The target is archease from bacteria: MKNFEVLEHTADIGGRVYGRDVIELFLNAAELLYYLAGVKYAGEGKTAKIELTSLTMEELLVKFLNELIYYMEMEKMGGKITRLSIGKKKEGLNLLCEMTGKSISVEREIKAATYHNLRIAEEEKGTFVSEIIFDI

The starting nanobody, numbered sequentially along its chain: QVQLVESGGGLVQAGGSLRLSCAASGSDIHRYNMGWYRQAPGKQREVVATSDPRGTTTYADSVKGRFTISRDNDKNTVDLQMNNLKPEDTADYYCRAFRRDGEVWYEMYWGQGTQVTVSS

Predicted starting complex, target first:
Amino acid sequence: MKNFEVLEHTADIGGRVYGRDVIELFLNAAELLYYLAGVKYAGEGKTAKIELTSLTMEELLVKFLNELIYYMEMEKMGGKITRLSIGKKKEGLNLLCEMTGKSISVEREIKAATYHNLRIAEEEKGTFVSEIIFDI
Amino acid sequence: QVQLVESGGGLVQAGGSLRLSCAASGSDIHRYNMGWYRQAPGKQREVVATSDPRGTTTYADSVKGRFTISRDNDKNTVDLQMNNLKPEDTADYYCRAFRRDGEVWYEMYWGQGTQVTVSS
Repeated sequence: MKNFEVLEHTADIGGRVYGRDVIELFLNAAELLYYLAGVKYAGEGKTAKIELTSLTMEELLVKFLNELIYYMEMEKMGGKITRLSIGKKKEGLNLLCEMTGKSISVEREIKAATYHNLRIAEEEKGTFVSEIIFDI
Repeated sequence: QVQLVESGGGLVQAGGSLRLSCAASGSDIHRYNMGWYRQAPGKQREVVATSDPRGTTTYADSVKGRFTISRDNDKNTVDLQMNNLKPEDTADYYCRAFRRDGEVWYEMYWGQGTQVTVSS
């Protein structure tokens, strides 16, 4: 099973992301983002911690990707996710992410992940799929 | 929190063997689905072998018969014995711990990786 495949149509850029569980889907979405941006790793970086909340899993995915875009653009940092947890709390979903970031440069600036027609679907048992479109 | 540290990587000639070890701390691995993954330059990360809490194992087709995953809950380790190594096994190898607690709680940890280079 592919982790992701690039979708090139119209002026937008994006891809279809796969996972055997929700955690893999989120991790493979991060890989798609880094691939589309043309990330080059330059050196050692710092750890980063991300905590997000949302009402839906789709919203959480977009928030997660937009947080990564923030780190890429503002901190010049991207990297290996060392911890990822997603769970339900009283008021919605909670995501905790830790990563060991590296200094990066990018070939293409990506402004945001979009909500447009975003769905996370199970095509067959144990296969989660989402199509993600980014603004550039 | 779980911390994972891989060891045992290195340079080896084709046909040789290596044993990778993943030492876990911070929690007992007996409740976790443990796995070895690898990523070669320019390729997507792929699963190599897994071991669930009940001892059920799976292997990628490309490594069946050559690699063996084993866990030792007393030592809190998960090893990958790699035999008959091929140049295409060259990659960074990563240990992963994963579990689902209840209906919607997912928890995952990765190690930092260990490099394996198989020379032809």

All structures and changes in binding described here come from prediction, not measurement.

Predicted binding worsens with M108F+Y109H. In the starting binder's CDR3, Met108 lies against the target's Ile23, Leu27, Arg83 and Leu84 and shares a backbone hydrogen bond with Leu84, while Tyr109 rests on Arg83. The mutant has no reliable docked structure, and either mutation could be responsible.

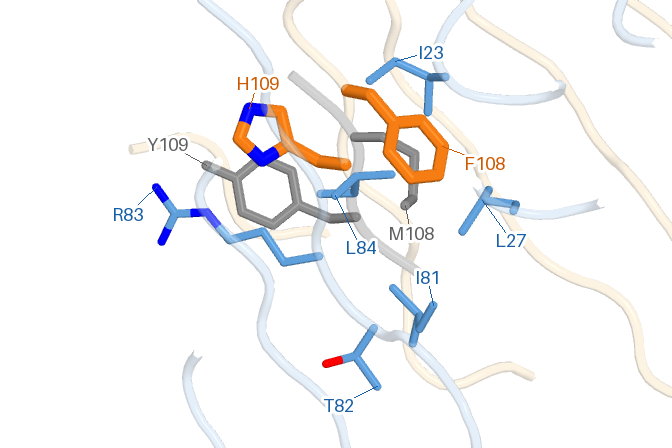
M108F+Y109H, with old side chains in gray, new ones in orange, and target residues including Ile23, Leu27, Arg83 and Leu84 in blue. In every panel, a dashed line is a polar contact in that particular model; the text goes by what most predictions agree on, which may be fewer bonds.

Modeling suggests that, with Y106H+Y109K, the binder loses affinity. Tyr106, also in CDR3, covers the target's Ile23 and pairs its backbone with Ile86. The mutant cannot be placed with confidence. A smaller ring at 106 or a positive charge near the target's Arg83 could each be unfavorable.

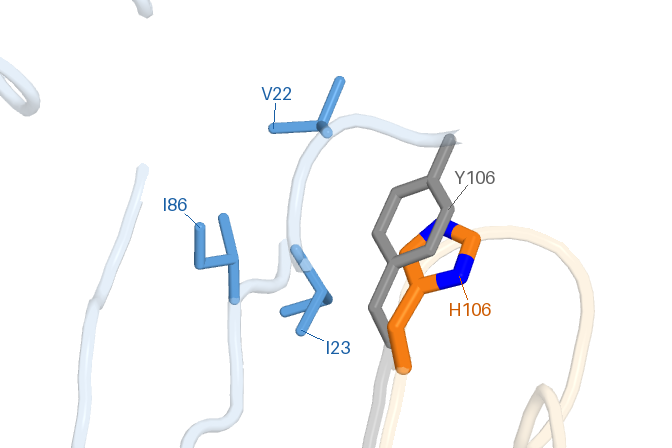
Y106H beside the target's Val22, Ile23 and Ile86.

F98L appears highly beneficial to predicted binding. Phe98 in CDR3 presses on the target's Asp21 and Ile23, whereas leucine only grazes them. The binder's Arg96 loses its salt bridge to Asp21, but Tyr106 now reaches Asp21 and framework Trp110 meets the target's Leu27. Removing the ring may let these neighbors settle closer. This becomes the best design so far, and the next mutants carry Leu98.

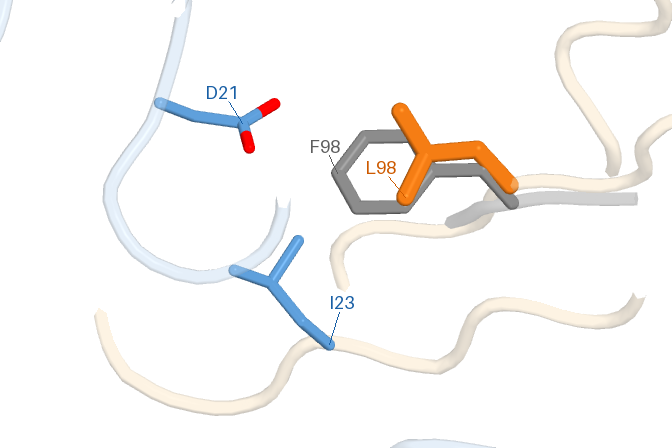
F98L beside the target's Asp21 and Ile23.

Computed binding worsens sharply with Y106N+E107Y. The pair removes the ring lying on the target's Asp21 and Ile23, along with a CDR3 glutamate that only brushes Ile23, Leu84 and Ser85. No dependable complex emerges, and the two effects cannot be separated here.

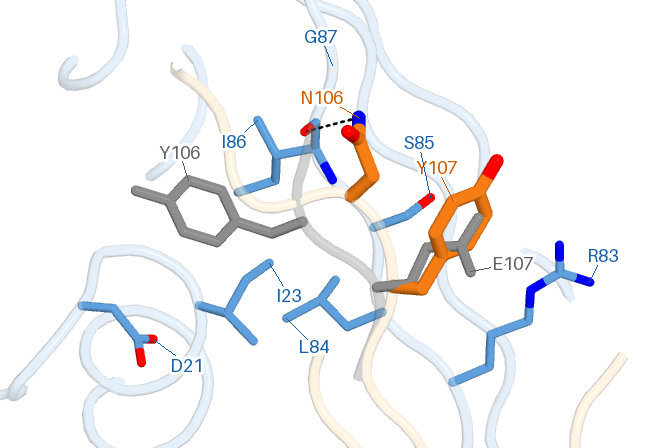
Y106N+E107Y near the target's Asp21, Ile23 and Arg83 through Gly87.

Modeling suggests that L98I costs the binder much of its affinity. Isoleucine restores packing on the target's Ile23, and the binder's Tyr106 and Met108 pick up Val22 and Arg83, but Val104 leaves the target's Lys88. Branching next to the backbone may shift the loop. Both residues that press on Ile23 from this position fare worse than leucine.

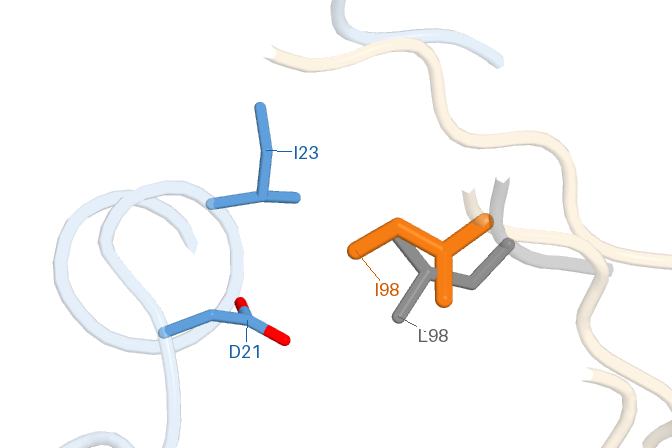
L98I beside the target's Asp21 and Ile23.

Y109I appears detrimental to predicted binding. Isoleucine still lies against the target's Arg83, which gains a salt bridge from the binder's Glu107 and a hydrogen bond from the Val2 backbone. Farther along CDR3, Val104 loses the target's Lys88. The new polar contacts seem not to compensate for the missing ring.

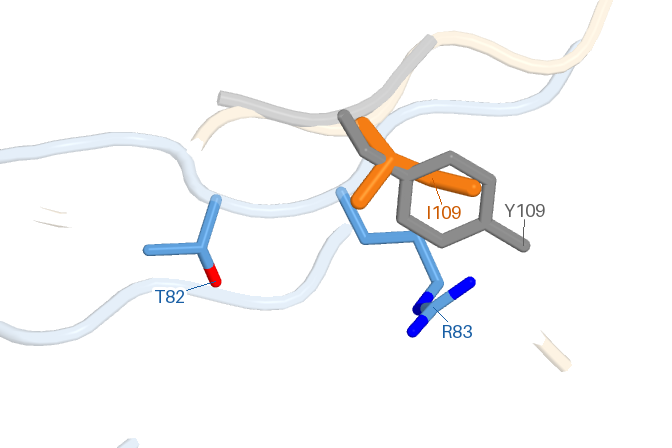
Y109I beside the target's Thr82 and Arg83.

Binding is expected to worsen greatly with Y109L. Leucine also keeps contact with the target's Arg83, now joined by the binder's Gln1 and Glu107, while Tyr106 slips off the target's Asp21. An aromatic face can stack against arginine's flat, charged end, which may be why neither aliphatic residue matches tyrosine.

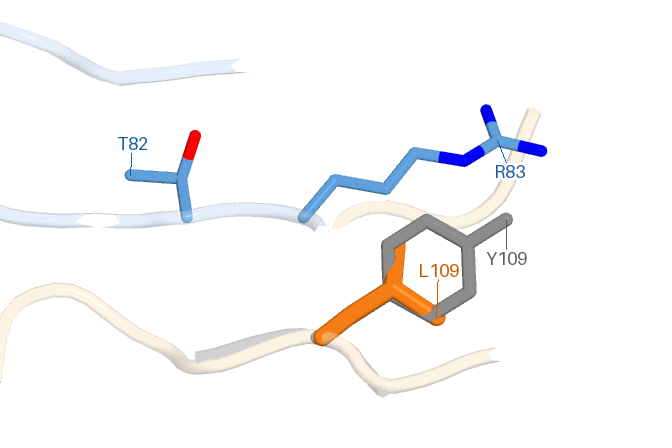
Y109L beside the target's Thr82 and Arg83.

In the model, V104H lowers the binder's affinity. Valine packs against the target's Lys88, and histidine trades that for a hydrogen bond between their backbones. Nonpolar contact with the lysine may be worth more than the added bond.

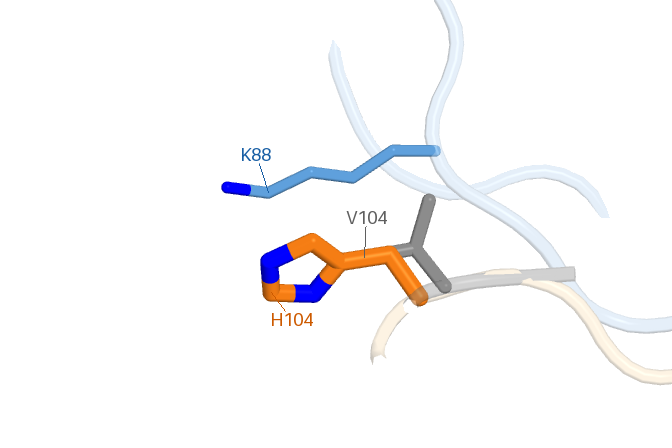
V104H beside the target's Lys88.

M108L looks detrimental to modeled binding. In the best design so far, Met108 touches the target's Ile23 and Glu24. Leucine keeps Ile23 and the backbone bond to Leu84, but exchanges Glu24 for Leu27. Although both side chains are hydrophobic, flexible, unbranched methionine may fit this helix surface better.

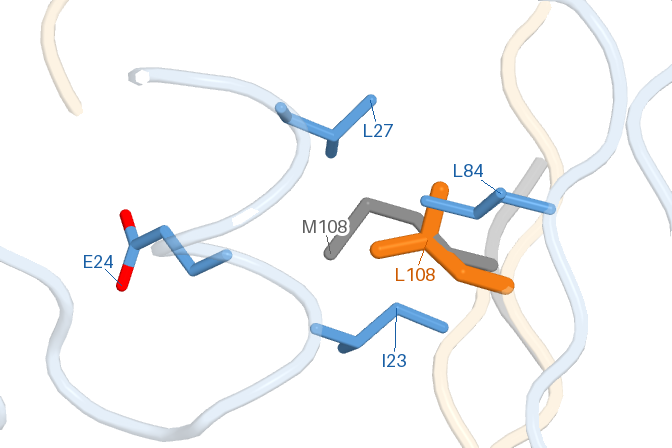
M108L among the target's Ile23, Glu24, Leu27 and Leu84.

Predicted binding falls steeply with M108W, and the binder has no convincing position on the target. A rigid double ring is probably too bulky for methionine's place between the helix bearing Ile23 and the strand bearing Leu84.

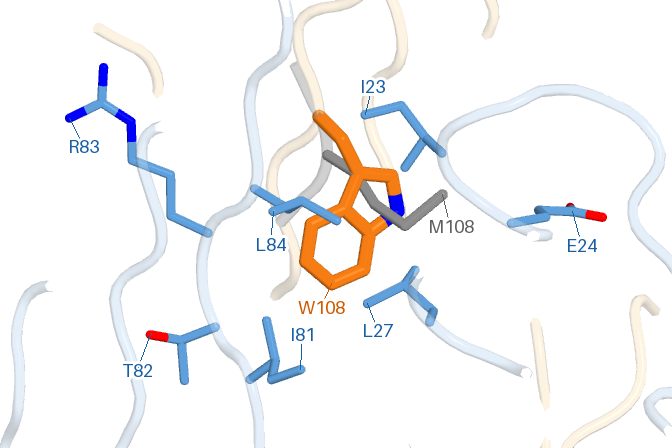
M108W among target residues including Ile23, Glu24, Leu27 and Leu84.

Modeling suggests that, with E107A, the binder loses a great deal of affinity. Glu107 hardly meets the target's Ile23, Leu84 and Ser85, yet the alanine mutant cannot be docked reliably. Those light contacts do not explain the loss, though a negative charge near the target's Arg83 might matter.

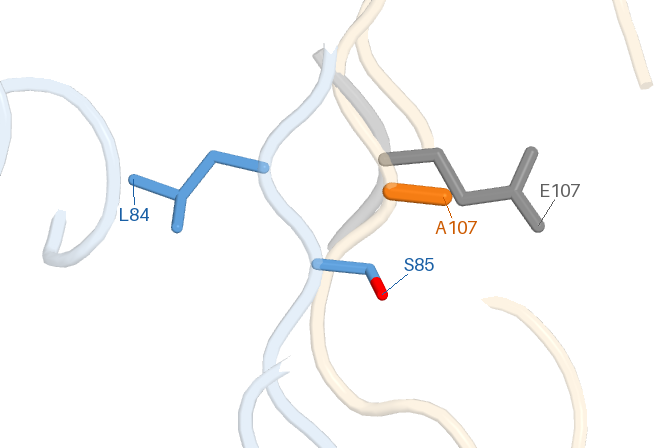
E107A beside the target's Leu84 and Ser85.

E107Y alone appears very detrimental to predicted binding, again leaving no trustworthy complex. A large side chain serves no better than a small one, which points to the acidic group as the missing feature.

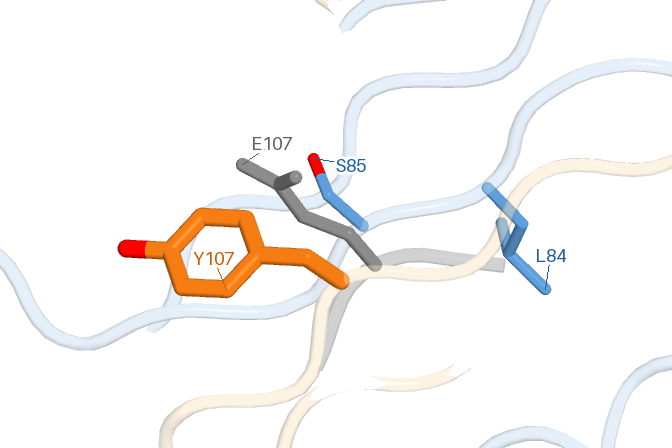
E107Y beside the target's Leu84 and Ser85.

Computed binding worsens markedly with V104F+E107Y. Phe104 gives up valine's contact with the target's Lys88 and merely skims Ile86 and Gly87, while Tyr107 leans on Ser85. Since E107Y is so costly alone, this mutant says little about phenylalanine.

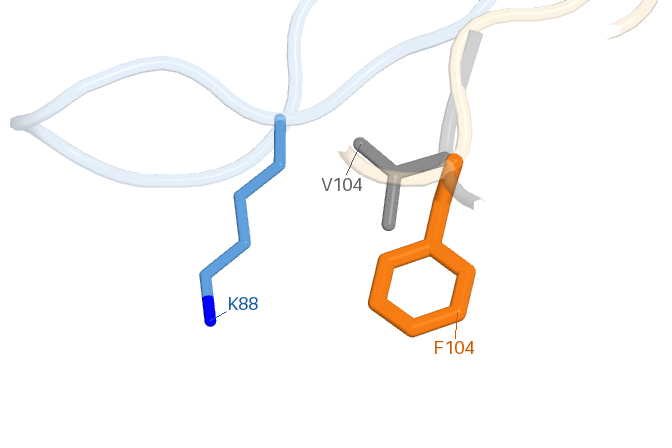
V104F beside the target's Lys88.

The model indicates a large loss of affinity upon M108H. Histidine keeps the backbone bond to the target's Leu84 and contacts Ile23, Leu27 and Leu84 itself. The binder's Arg96 regains its salt bridge to Asp21, while Tyr106 moves from Asp21 to Val22. A polar ring probably suits this hydrophobic patch poorly, however many residues it touches.

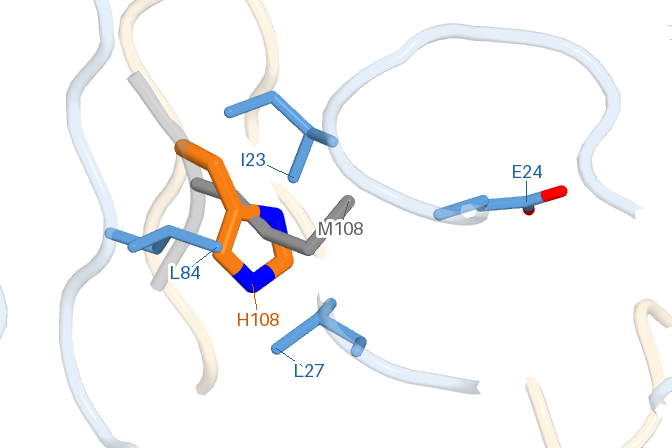
M108H among the target's Ile23, Glu24, Leu27 and Leu84.

E107R+Y109V appears strongly detrimental to predicted binding. Arg107 only brushes the target's Leu84 and Ser85, and Val109 stays on Arg83. Among other shifts, the binder's Arg96 again bridges to the target's Asp21 as Tyr106 leaves it. Both the charge reversal near Arg83 and the lost ring could contribute.

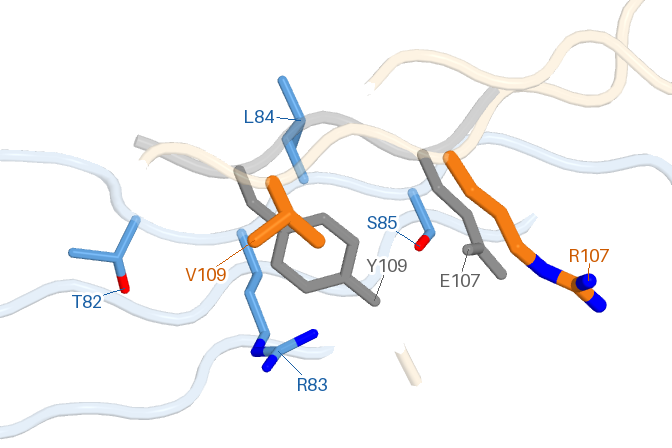
E107R+Y109V near the target's Thr82, Arg83, Leu84 and Ser85.

Binding is predicted to weaken with V104N+Y106R. Asn104 replaces packing on the target's Lys88 with a backbone hydrogen bond, as histidine did. Arg106 keeps the backbone bond to Ile86 but touches Val22 in place of Asp21 and Ile23. Lost packing at either position may be the cause.

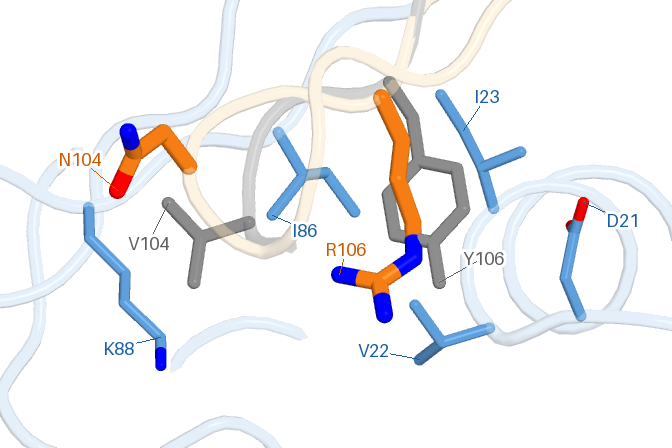
V104N+Y106R near the target's Asp21, Val22, Ile23, Ile86 and Lys88.

Modeling suggests that, with R100Q+W105N in CDR3, the binder gains affinity. Neither residue at 100 holds a lasting contact with the target. Trp105 lies over the target's Ile86 and Gly87, whereas Asn105 hydrogen bonds to the Lys88 backbone. The binder's framework Arg45 also gains a hydrogen bond to Asn28, and Tyr106 adds Val22. A small polar residue may suit the end of this target strand, though the removed charge at 100 could also help. Both mutations are carried forward in the best design so far.

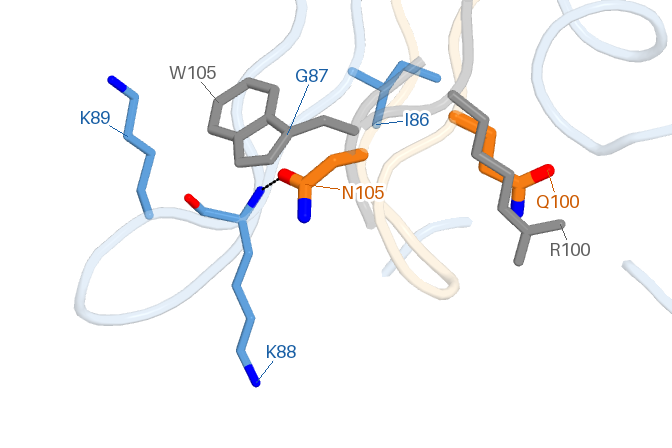
R100Q+W105N near the target's Ile86, Gly87, Lys88 and Lys89.

E107D appears beneficial to predicted binding. Where glutamate only skims the target's Leu84 and Ser85, aspartate forms a salt bridge with Arg83. The binder's Tyr109 adds a hydrogen bond to that arginine and the Tyr106 backbone adds one to Ser85, although Met108 loses Glu24. The shorter side chain seems to position the charge better, and the mutation is kept.

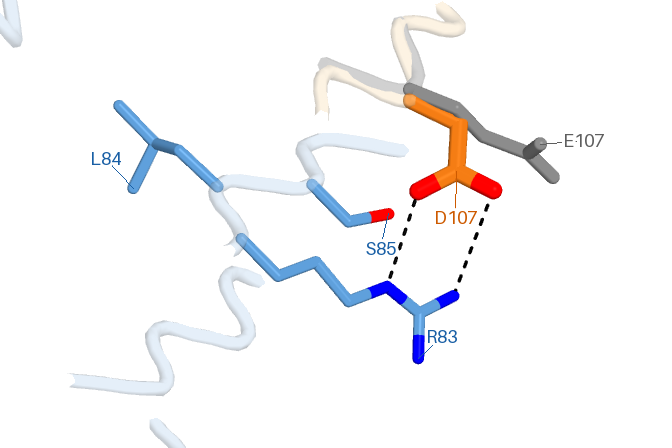
E107D beside the target's Arg83, Leu84 and Ser85.

The best design overall carries F98L+R100Q+W105N+E107D. It has a confidently modeled interface and is predicted to bind far better than the starting nanobody.

Its sequence is: QVQLVESGGGLVQAGGSLRLSCAASGSDIHRYNMGWYRQAPGKQREVVATSDPRGTTTYADSVKGRFTISRDNDKNTVDLQMNNLKPEDTADYYCRALRQDGEVNYDMYWGQGTQVTVSS

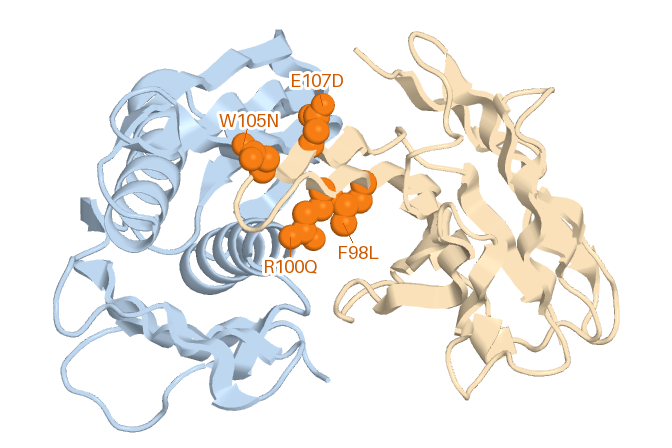
The final complex, with the target in pale blue, the binder in pale orange, and side chains that differ from the start as orange spheres.

The predictions favor a binder that runs CDR3 along the target's strand from Thr82 to Lys88, with backbone hydrogen bonds from positions 106, 108 and 110, while covering Ile23 and Leu27 on the neighboring helix. Framework residues, untested here, extend the interface: Gln44 meets the target's Asn3 and Phe4, Arg45 reaches Asn28 and Glu31, and Gln112 bonds to Lys80.

On the binder, the models prefer flexible, hydrophobic methionine at 108 and leucine at 98, where it barely contacts the target. The target's Arg83 is best served by a short acid at 107 and tyrosine at 109, and its Lys88 by valine at 104. Tyrosine at 106 and the Gln100 and Asn105 pair are also favored, though these positions were changed only in combination. The predictions argue against rings or branching at 108, phenylalanine or isoleucine at 98, aliphatic residues at 109, and removing the negative charge at 107.